# Side chains at the interface of a minibinder and a bacteriophage protein

The target was a bacteriophage protein from Mycobacteroides, or possibly one domain of it: MGDCFQKIGDLDATAEEAPALAKSVRHWLVADGVVSGDLTDCLSIGLGHPPGQNWAAAVNAPDRTDGQWTALWTNGLHIEVGPMIYWDMEPDDPGCPQCGTQQRFDEFKGLDEWTRGLGLGVNDEYHCPICMRPSPVNEWLSSIGWGIGHLCLEFWNWPPLSEQFQTELIQRLSGHKILYLSGKL

The starting design was a minibinder of 67 residues: RPPAEGDIYPFPVRVPRGADVDLGFVRDVQDRLKREHPDFDFDFDGPLRMRDSDDLTLLFRATRRPR

Structure prediction before any mutation:
């Protein structure tokens, strides 16, 4: 029995704007009572915000969701700032946005800067080895439901987040595109 | 070019098939990595399963600590 996660990754925030956006979103979520303002070890793997009294504002069908889940210890929000890849558990083969040619994920070089510790910007490009045209790495990754960016909200062991919450979050992120991922350990 | 403070390195940890993985397990791995690499912080980036493997990979981001 593993733990479950839901990630919301910002696809547009640059490295420069991500810290301020994270602070703004954290402030909003605490002020609305969606999460507690306290940072605790509620996630075991790092500090996070436990659910707040108004957690129901963020979830699907809150009138059908028993609040007992909030008593579990590993339920919380982590907000991560910094270069990262937004992914789920089973990568597929990314395709060239222009010619459609797929590359095996373990041979795909669009993430080499990341693997060398150099980071990736949301607008960084990768040249297709077949058609030789550049495209943003994020467009390659979108073909497999992945992305790169600098700001991610990770909800661990929360009930399903609502579409309404995701829409409000987009507004708080200045209308940025987001990627919603879910998975389990 | 030499690594610098603040550079982020992917750090995969392969977990054999059949291991009972939860956040507690991940914390134990993270704690071991911090002991083995005291100059680094490790943040858990999530699970990954490659198409050609039954093993689970726990991906961490390793960041060199400031002095």
């Amino acid at each position: 029995m593993g733990d479950c996660f839901q990630k919301i990754g910002d696809l547009d925030a640059t490295a420069e704007e991500a810290p301020a956006l994270a602070k703004s979103v954290r402030h909003w979520l605490v002020a609305d009572g969606v999460v507690s303002g306290d940072l605790t070890d509620c996630l075991s793997i790092g500090l996070g915000h436990p659910p707040g009294q108004n957690w129901a504002a963020a979830v699907n069908a809150p009138d059908r969701t028993d609040g007992q889940w909030t008593a579990l210890w590993t339920n919380g929000l982590h907000i991560e700032v910094g270069p990262m890849i937004y992914w789920d558990m089973e990568p597929d083969d990314p395709g060239c946005p222009q010619c459609g040619t797929q590359q095996r994920f373990d041979e795909f070089k669009g993430l080499d800067e990341w693997t060398r510790g150099l980071g990736l910007g949301v607008n960084d490009e990768y040249h297709c080895p077949i058609c030789m045209r550049p495209s943003p790495v994020n467009e390659w990754l979108s073909s497999i439901g992945w992305g790169i960016g600098h700001l991610c909200l990770e909800f661990w062991n929360w009930p399903p987040l609502s579409e309404q919450f995701q829409t409000e979050l987009i507004q708080r992120l200045s209308g940025h595109k987001i990627l919603y991922l879910s998975g389990k350990l | 070019r030499p690594p610098a403070e603040g550079d982020i390195y992917p750090f995969p940890v392969r977990v054999p098939r059949g291991a009972d993985v939860d956040l507690g397990f991940v914390r134990d791995v993270q704690d071991r990595l911090k002991r083995e690499h005291p100059d680094f912080d490790f943040d858990f980036d999530g699970p990954l399963r490659m198409r050609d493997s039954d093993d689970l990979t726990l991906l961490f981001r390793a960041t060199r600590r400031p002095r």

In the starting model, the binder's first helix lay against target Ile45, beside Trp156 and Leu185. Its second strand and the following loop ran along target Trp87, Met89 and Pro91, while its first and third strands reached toward target Trp114. All structures and binding outcomes described here were predicted by computation, not measured. Each trial was compared with the parent sequence, meaning the best design up to that point.

## The third strand and the helix

In trial 1, binder Leu59 was changed to Met, and predicted binding was superior to that of the starting design. Both side chains rested against target Trp87 from the third strand. Flexible methionine may have fitted the indole ring better, but the contacts did not explain the gain: binder Ile8 and Arg61 actually lost packing against target Trp114. Met59 entered the parent sequence.

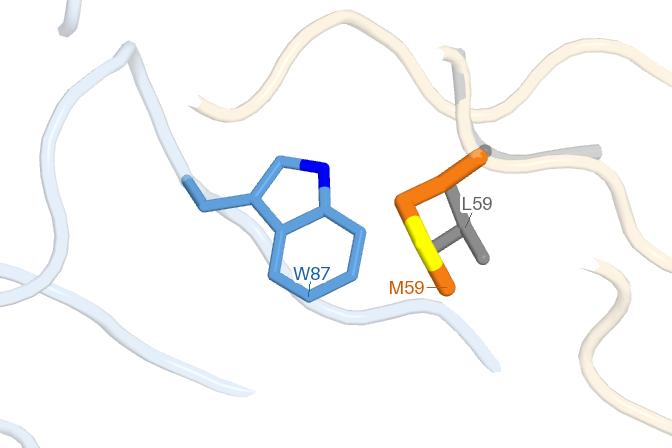
Binder Leu59 to Met beside target Trp87, with the old side chain in gray, the new one in orange and the target in blue. These views use one predicted model apiece and draw its polar contacts as dashes; a bond that most other predictions lack is treated as absent in the text.

Following Val26 to His in trial 2, the binder was predicted to bind far less tightly. Valine had packed from the helix against target Ile45, whereas the variant could not be placed reliably on the target. A larger, polar ring probably suited this hydrophobic spot poorly, and Val26 was kept.

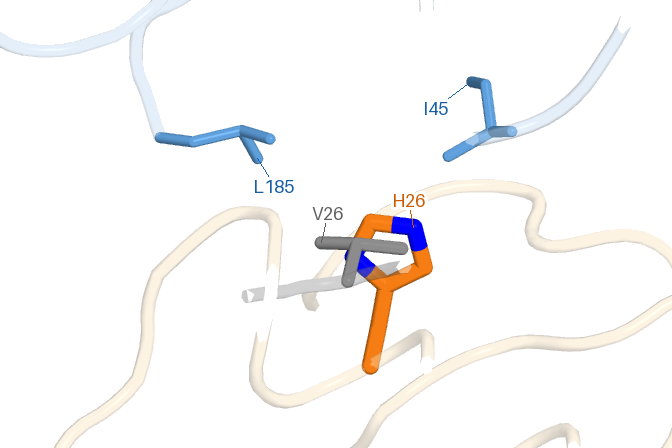
Binder Val26 to His, with target Ile45 and Leu185.

Trial 3 modeled Val26 to Ile, which appeared to leave binding essentially unaffected. Isoleucine kept the contact with target Ile45 and also reached Leu185, but binder Leu23 and Phe44 lost their own contacts with that leucine. The extra methyl group seemingly just redistributed the packing, and valine stayed.

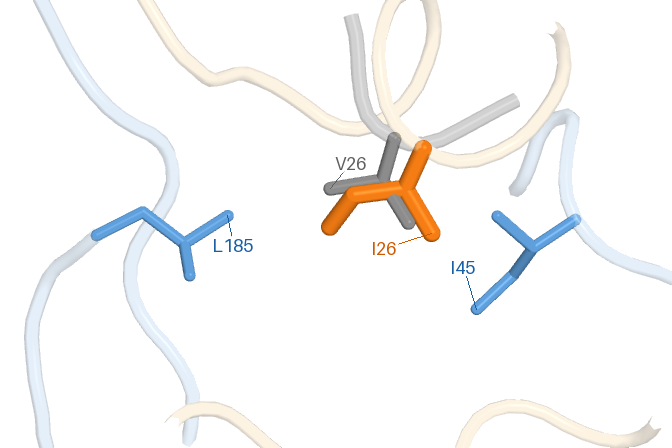
Binder Val26 to Ile, with target Ile45 and Leu185.

## The second strand, its loop and their neighbors

The Arg49 to Lys variant of trial 4 was expected to bind on par with the parent sequence. This loop residue kept its backbone hydrogen bond to the backbone of target Met89, and lysine added some packing there. A main-chain bond plausibly tolerated the exchange of one long, positive side chain for another. Arg49 was retained.

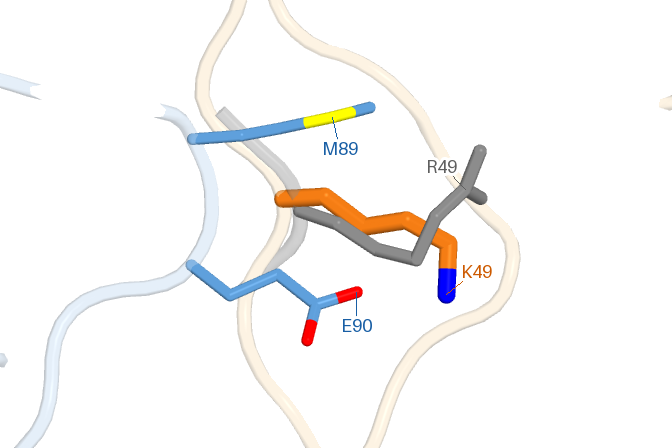
Binder Arg49 to Lys, with target Met89 and Glu90.

Trial 5 changed Arg1 to Gly, Gln30 to Glu and Phe44 to Leu, and what followed was a large predicted impairment. Binder Phe44, on the second strand, had packed against target Ile45, Trp156 and Leu185, but the smaller leucine only grazed Leu185. Gly1 gave up a contact with target Leu118, and position 30 was marginal against target Ile45 before and after. Loss of the aromatic ring was a likely cause, although it was not tested alone. All three mutations were discarded.

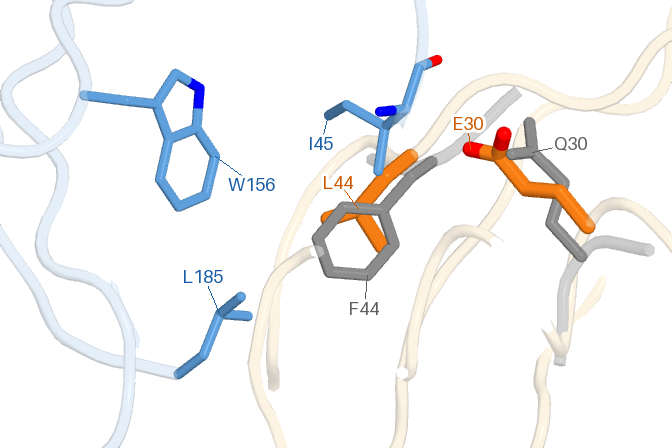
Binder Phe44 to Leu and Gln30 to Glu, with target Ile45, Trp156 and Leu185.

The trial 6 variant, Leu23 to Tyr with Met50 to Gln, was computed to be a much weaker binder. On the helix, tyrosine kept the backbone hydrogen bond to target Asp3 but met Leu43 and Ser44 in place of Ile45, Trp156 and Leu185. In the loop, Gln50 lay against target Glu90 instead of Pro91 and Phe105, and the backbone pairing of binder Arg49 shifted. Either loss of hydrophobic packing could have been responsible, and neither mutation was kept.

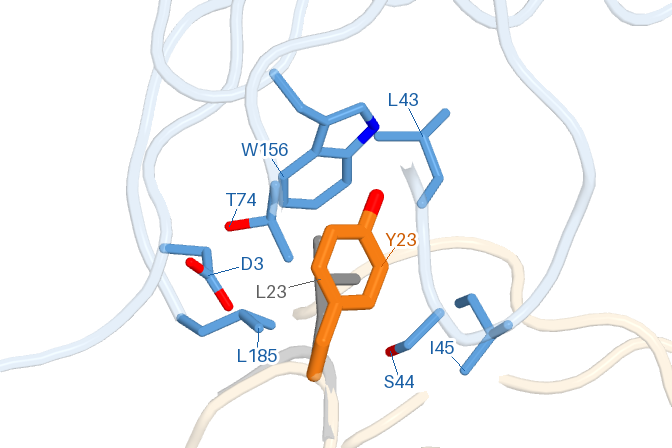
Binder Leu23 to Tyr, with target Asp3, Leu43, Ser44, Ile45, Thr74, Trp156 and Leu185.

## Around target Leu185 and Ile45

In trial 7, Leu58 to Lys was set against the parent sequence, and its predicted binding was far inferior. Binder Leu58, on the third strand, had only brushed target Leu185, yet the variant had no dependable placement. So slight a contact hardly explained the result. Leucine may have supported the binder's own hydrophobic core, where a charge would be costly, and it was retained.

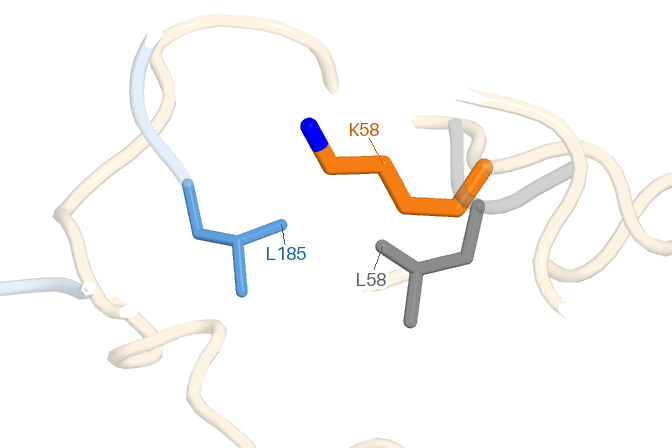
Binder Leu58 to Lys, laid onto the earlier design's pose, with target Leu185.

Following Gly24 to His and Gln30 to Arg in trial 8, the binder was predicted to bind more tightly. Both helix positions had made only glancing contact in the parent sequence. His24 now formed a hydrogen bond to target Ser44 and leaned on Thr74, while Arg30 lay against target Ile45 and hydrogen-bonded to its backbone. Longer polar side chains apparently bridged gaps here, outweighing losses elsewhere, including a backbone hydrogen bond from binder Asp45 to target Lys7. Their contributions could not be separated, and both were carried forward.

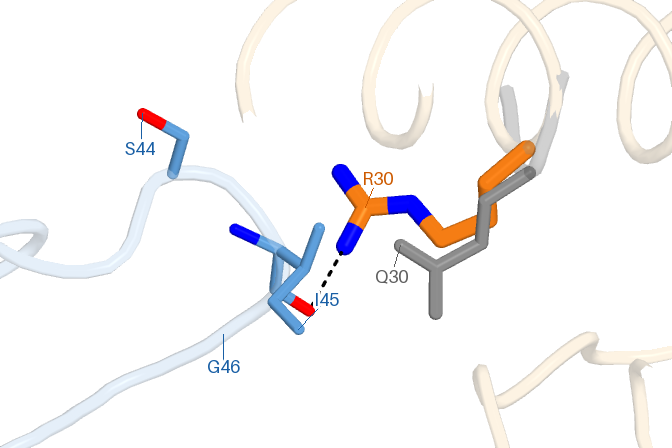
Binder Gln30 to Arg, with target Ser44, Ile45 and Gly46.

## Across the strands

Trial 9 modeled Pro47 to Glu, which appeared to impair binding severely. On the second strand, proline had packed against target Phe5, Met89 and Leu185, with a backbone hydrogen bond to Trp87. Glutamate lost both the Phe5 contact and that bond. A carboxylate was probably ill suited to these nonpolar neighbors, and the mutation was dropped.

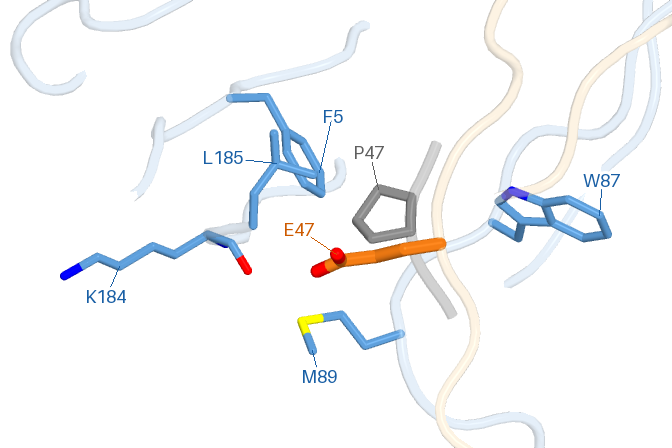
Binder Pro47 to Glu, with target Phe5, Trp87, Met89, Lys184 and Leu185.

The trial 10 variant, Ile8 to Leu with Val21 to Ile, was expected to bind about as well as the parent sequence. On the first strand, position 8 traded packing against target Arg116 for a faint touch on Gly117, while loop position 21 stayed against target Leu185. Both exchanges preserved aliphatic character, perhaps explaining the tolerance. Neither was adopted.

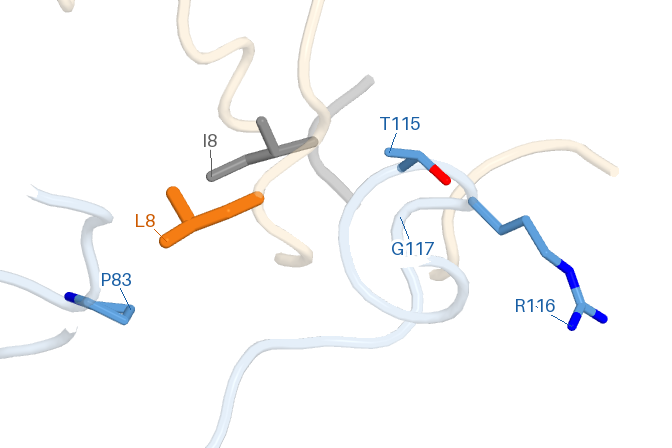
Binder Ile8 to Leu, with target Pro83, Thr115, Arg116 and Gly117.

Trial 11 changed Arg1 to Asn, Arg27 to Val and Leu58 to Pro, and the computed result was a severe impairment. Binder Arg27 had rested on target Ser44, while the other two had only skimmed the target. The variant lacked a trustworthy bound position and was rejected. Proline, which has no amide hydrogen, may have disrupted the third strand, although the other mutations could have contributed.

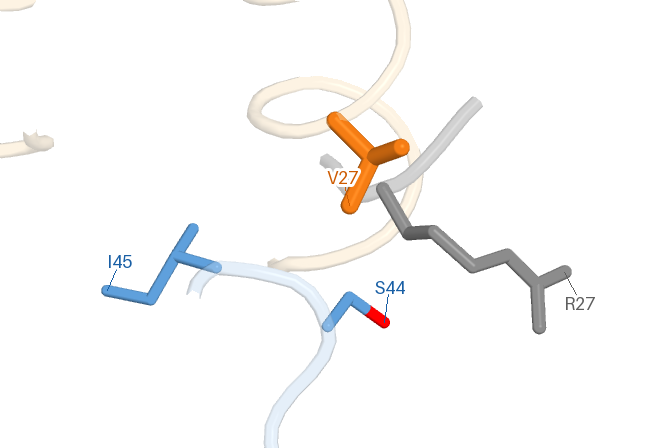
Binder Arg27 to Val, with target Ser44 and Ile45.

The trial 12 variant, combining Pro47 to Gly, Met59 to Gln and Arg61 to Gln, was a far weaker binder by prediction. Glycine left no side chain to pack against target Phe5 and Met89, and Gln61 lost the salt bridge to target Glu80. Gln59 still met target Trp87, but with a more polar group. Each change was a plausible liability, and none was kept.

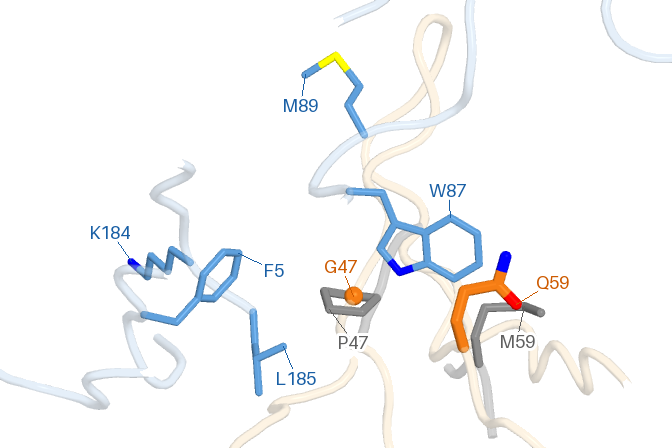
Binder Pro47 to Gly and Met59 to Gln, with target Phe5, Trp87, Met89, Lys184 and Leu185.

## The start of the helix

In trial 13, Val21 to Ser with Leu23 to Phe was compared with the parent sequence, and its modeled binding was far inferior. Binder Val21 had covered target Leu185, and binder Leu23 had nestled among target Asp3, Leu43, Ile45, Thr74, Trp156 and Leu185. No reliable complex emerged, and the pair was discarded. The ring may have been too bulky, or serine too small and polar.

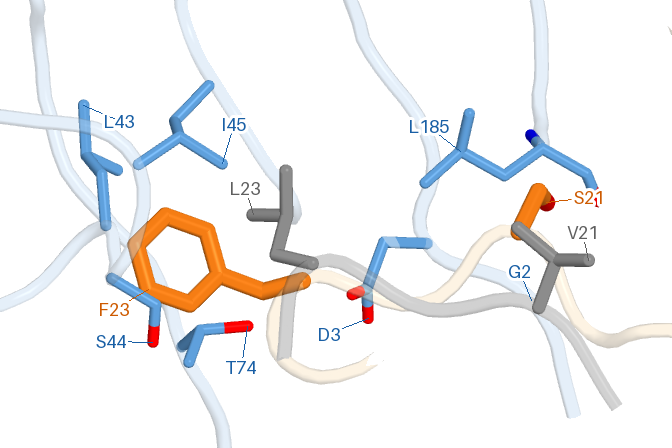
Binder Leu23 to Phe and Val21 to Ser, laid onto the earlier design's pose, near target Asp3, Ile45, Thr74 and Leu185.

Following Leu23 to Tyr and Leu58 to His in trial 14, the binder was predicted to hold the target far less tightly. Its placement was uncertain, so new contacts could not be read. Tyrosine may again have missed the hydrophobic cluster around target Ile45, while histidine put a polar group where lysine had fared badly. Both leucines stayed.

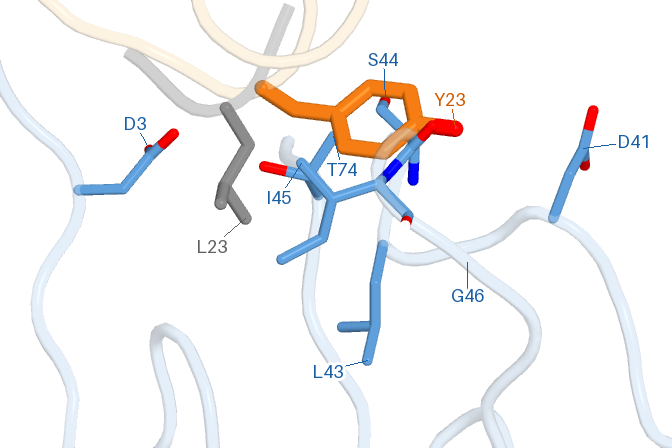
Binder Leu23 to Tyr, laid onto the earlier design's pose, near target Asp3, Leu43, Ile45 and Thr74.

Trial 15 modeled Asp20 to Ser, Leu23 to Ile and Leu58 to Arg, which together appeared to weaken binding greatly. Binder Asp20 had hydrogen-bonded from its loop to the backbone of target Met1, but the variant gave no credible arrangement and was set aside. The charge at position 58 might have sufficed, so isoleucine's fit at position 23 remained unknown.

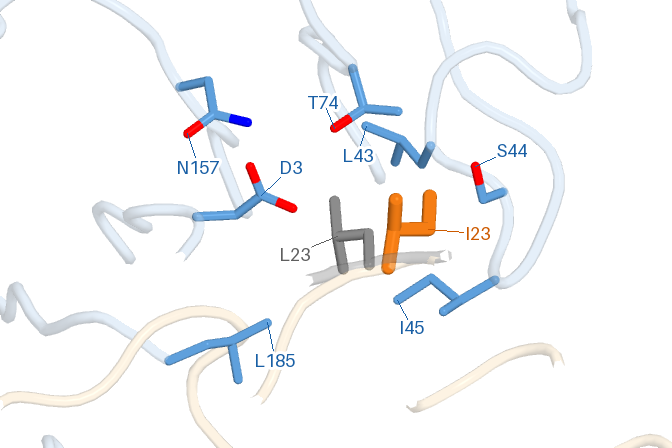
Binder Leu23 to Ile, laid onto the earlier design's pose, near target Asp3, Ile45, Thr74 and Leu185.

## Along target Trp87 and Met89

The trial 16 variant, with Asp45 to Met, Pro47 to Arg and Met50 to Phe, was expected to bind more strongly than the parent sequence. Binder Arg47 preserved the packing against target Phe5, Met89 and Leu185 and added a hydrogen bond to the backbone of Lys184. Unlike glutamate or glycine, it apparently offered enough hydrocarbon to replace proline. Position 45, formerly packed against target Trp87, took over the backbone hydrogen bond to it, and Phe50 kept target Pro91 but lost Phe105. The first strand also gained contacts, including backbone pairing between binder Gly6 and target Gly117. No single mutation could be credited, and all three were kept.

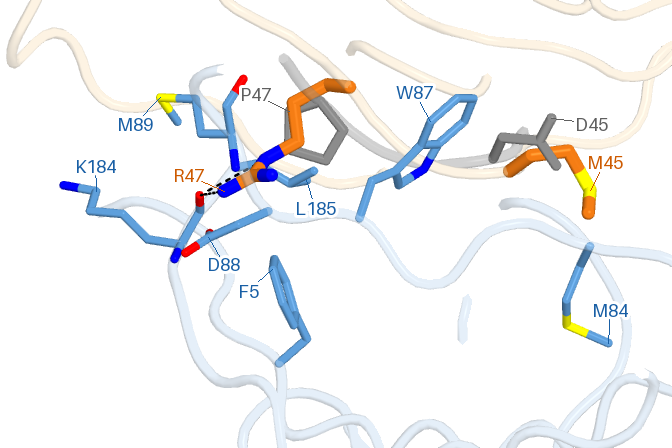
Binder Pro47 to Arg and Asp45 to Met, near target Phe5, Trp87, Met89, Lys184 and Leu185.

## The whole interface

The best design carried Met59, His24, Arg30, Met45, Arg47 and Phe50. It was predicted to bind far better than the starting design, through a confidently modeled interface.

Its sequence was: RPPAEGDIYPFPVRVPRGADVDLHFVRDVRDRLKREHPDFDFDFMGRLRFRDSDDLTLMFRATRRPR

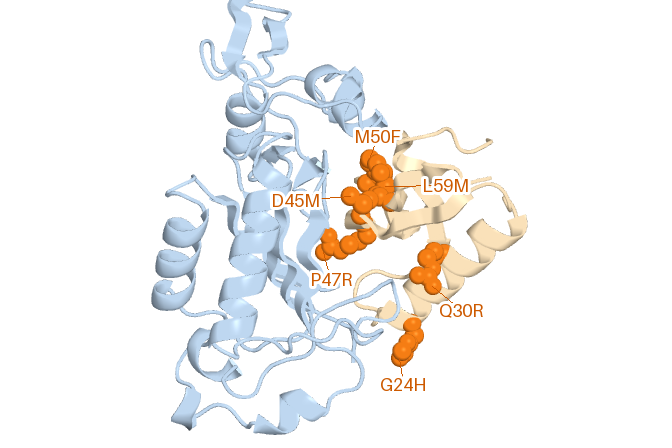
The final complex, with the target in pale blue, the binder in pale orange and side chains that differ from the start as orange spheres.

The predictions favored a hydrophobic center against target Ile45, Trp156 and Leu185, supplied by binder Leu23, aromatic Phe44 and valine or isoleucine at positions 21 and 26. Beside it, they favored the hydrogen-bonding pair His24 and Arg30. Along target Trp87 to Pro91, they favored backbone hydrogen bonds, methionine at binder position 59, a nonpolar residue at 50 and a side chain at 47 able to reach target Phe5.

The clearest things to avoid were histidine at binder position 26, glutamate at 47 and lysine at 58, where leucine mattered despite scarcely meeting the target. Aromatic rings at 23, leucine at 44 and glycine at 47 were also disfavored, although each was tested only alongside other mutations.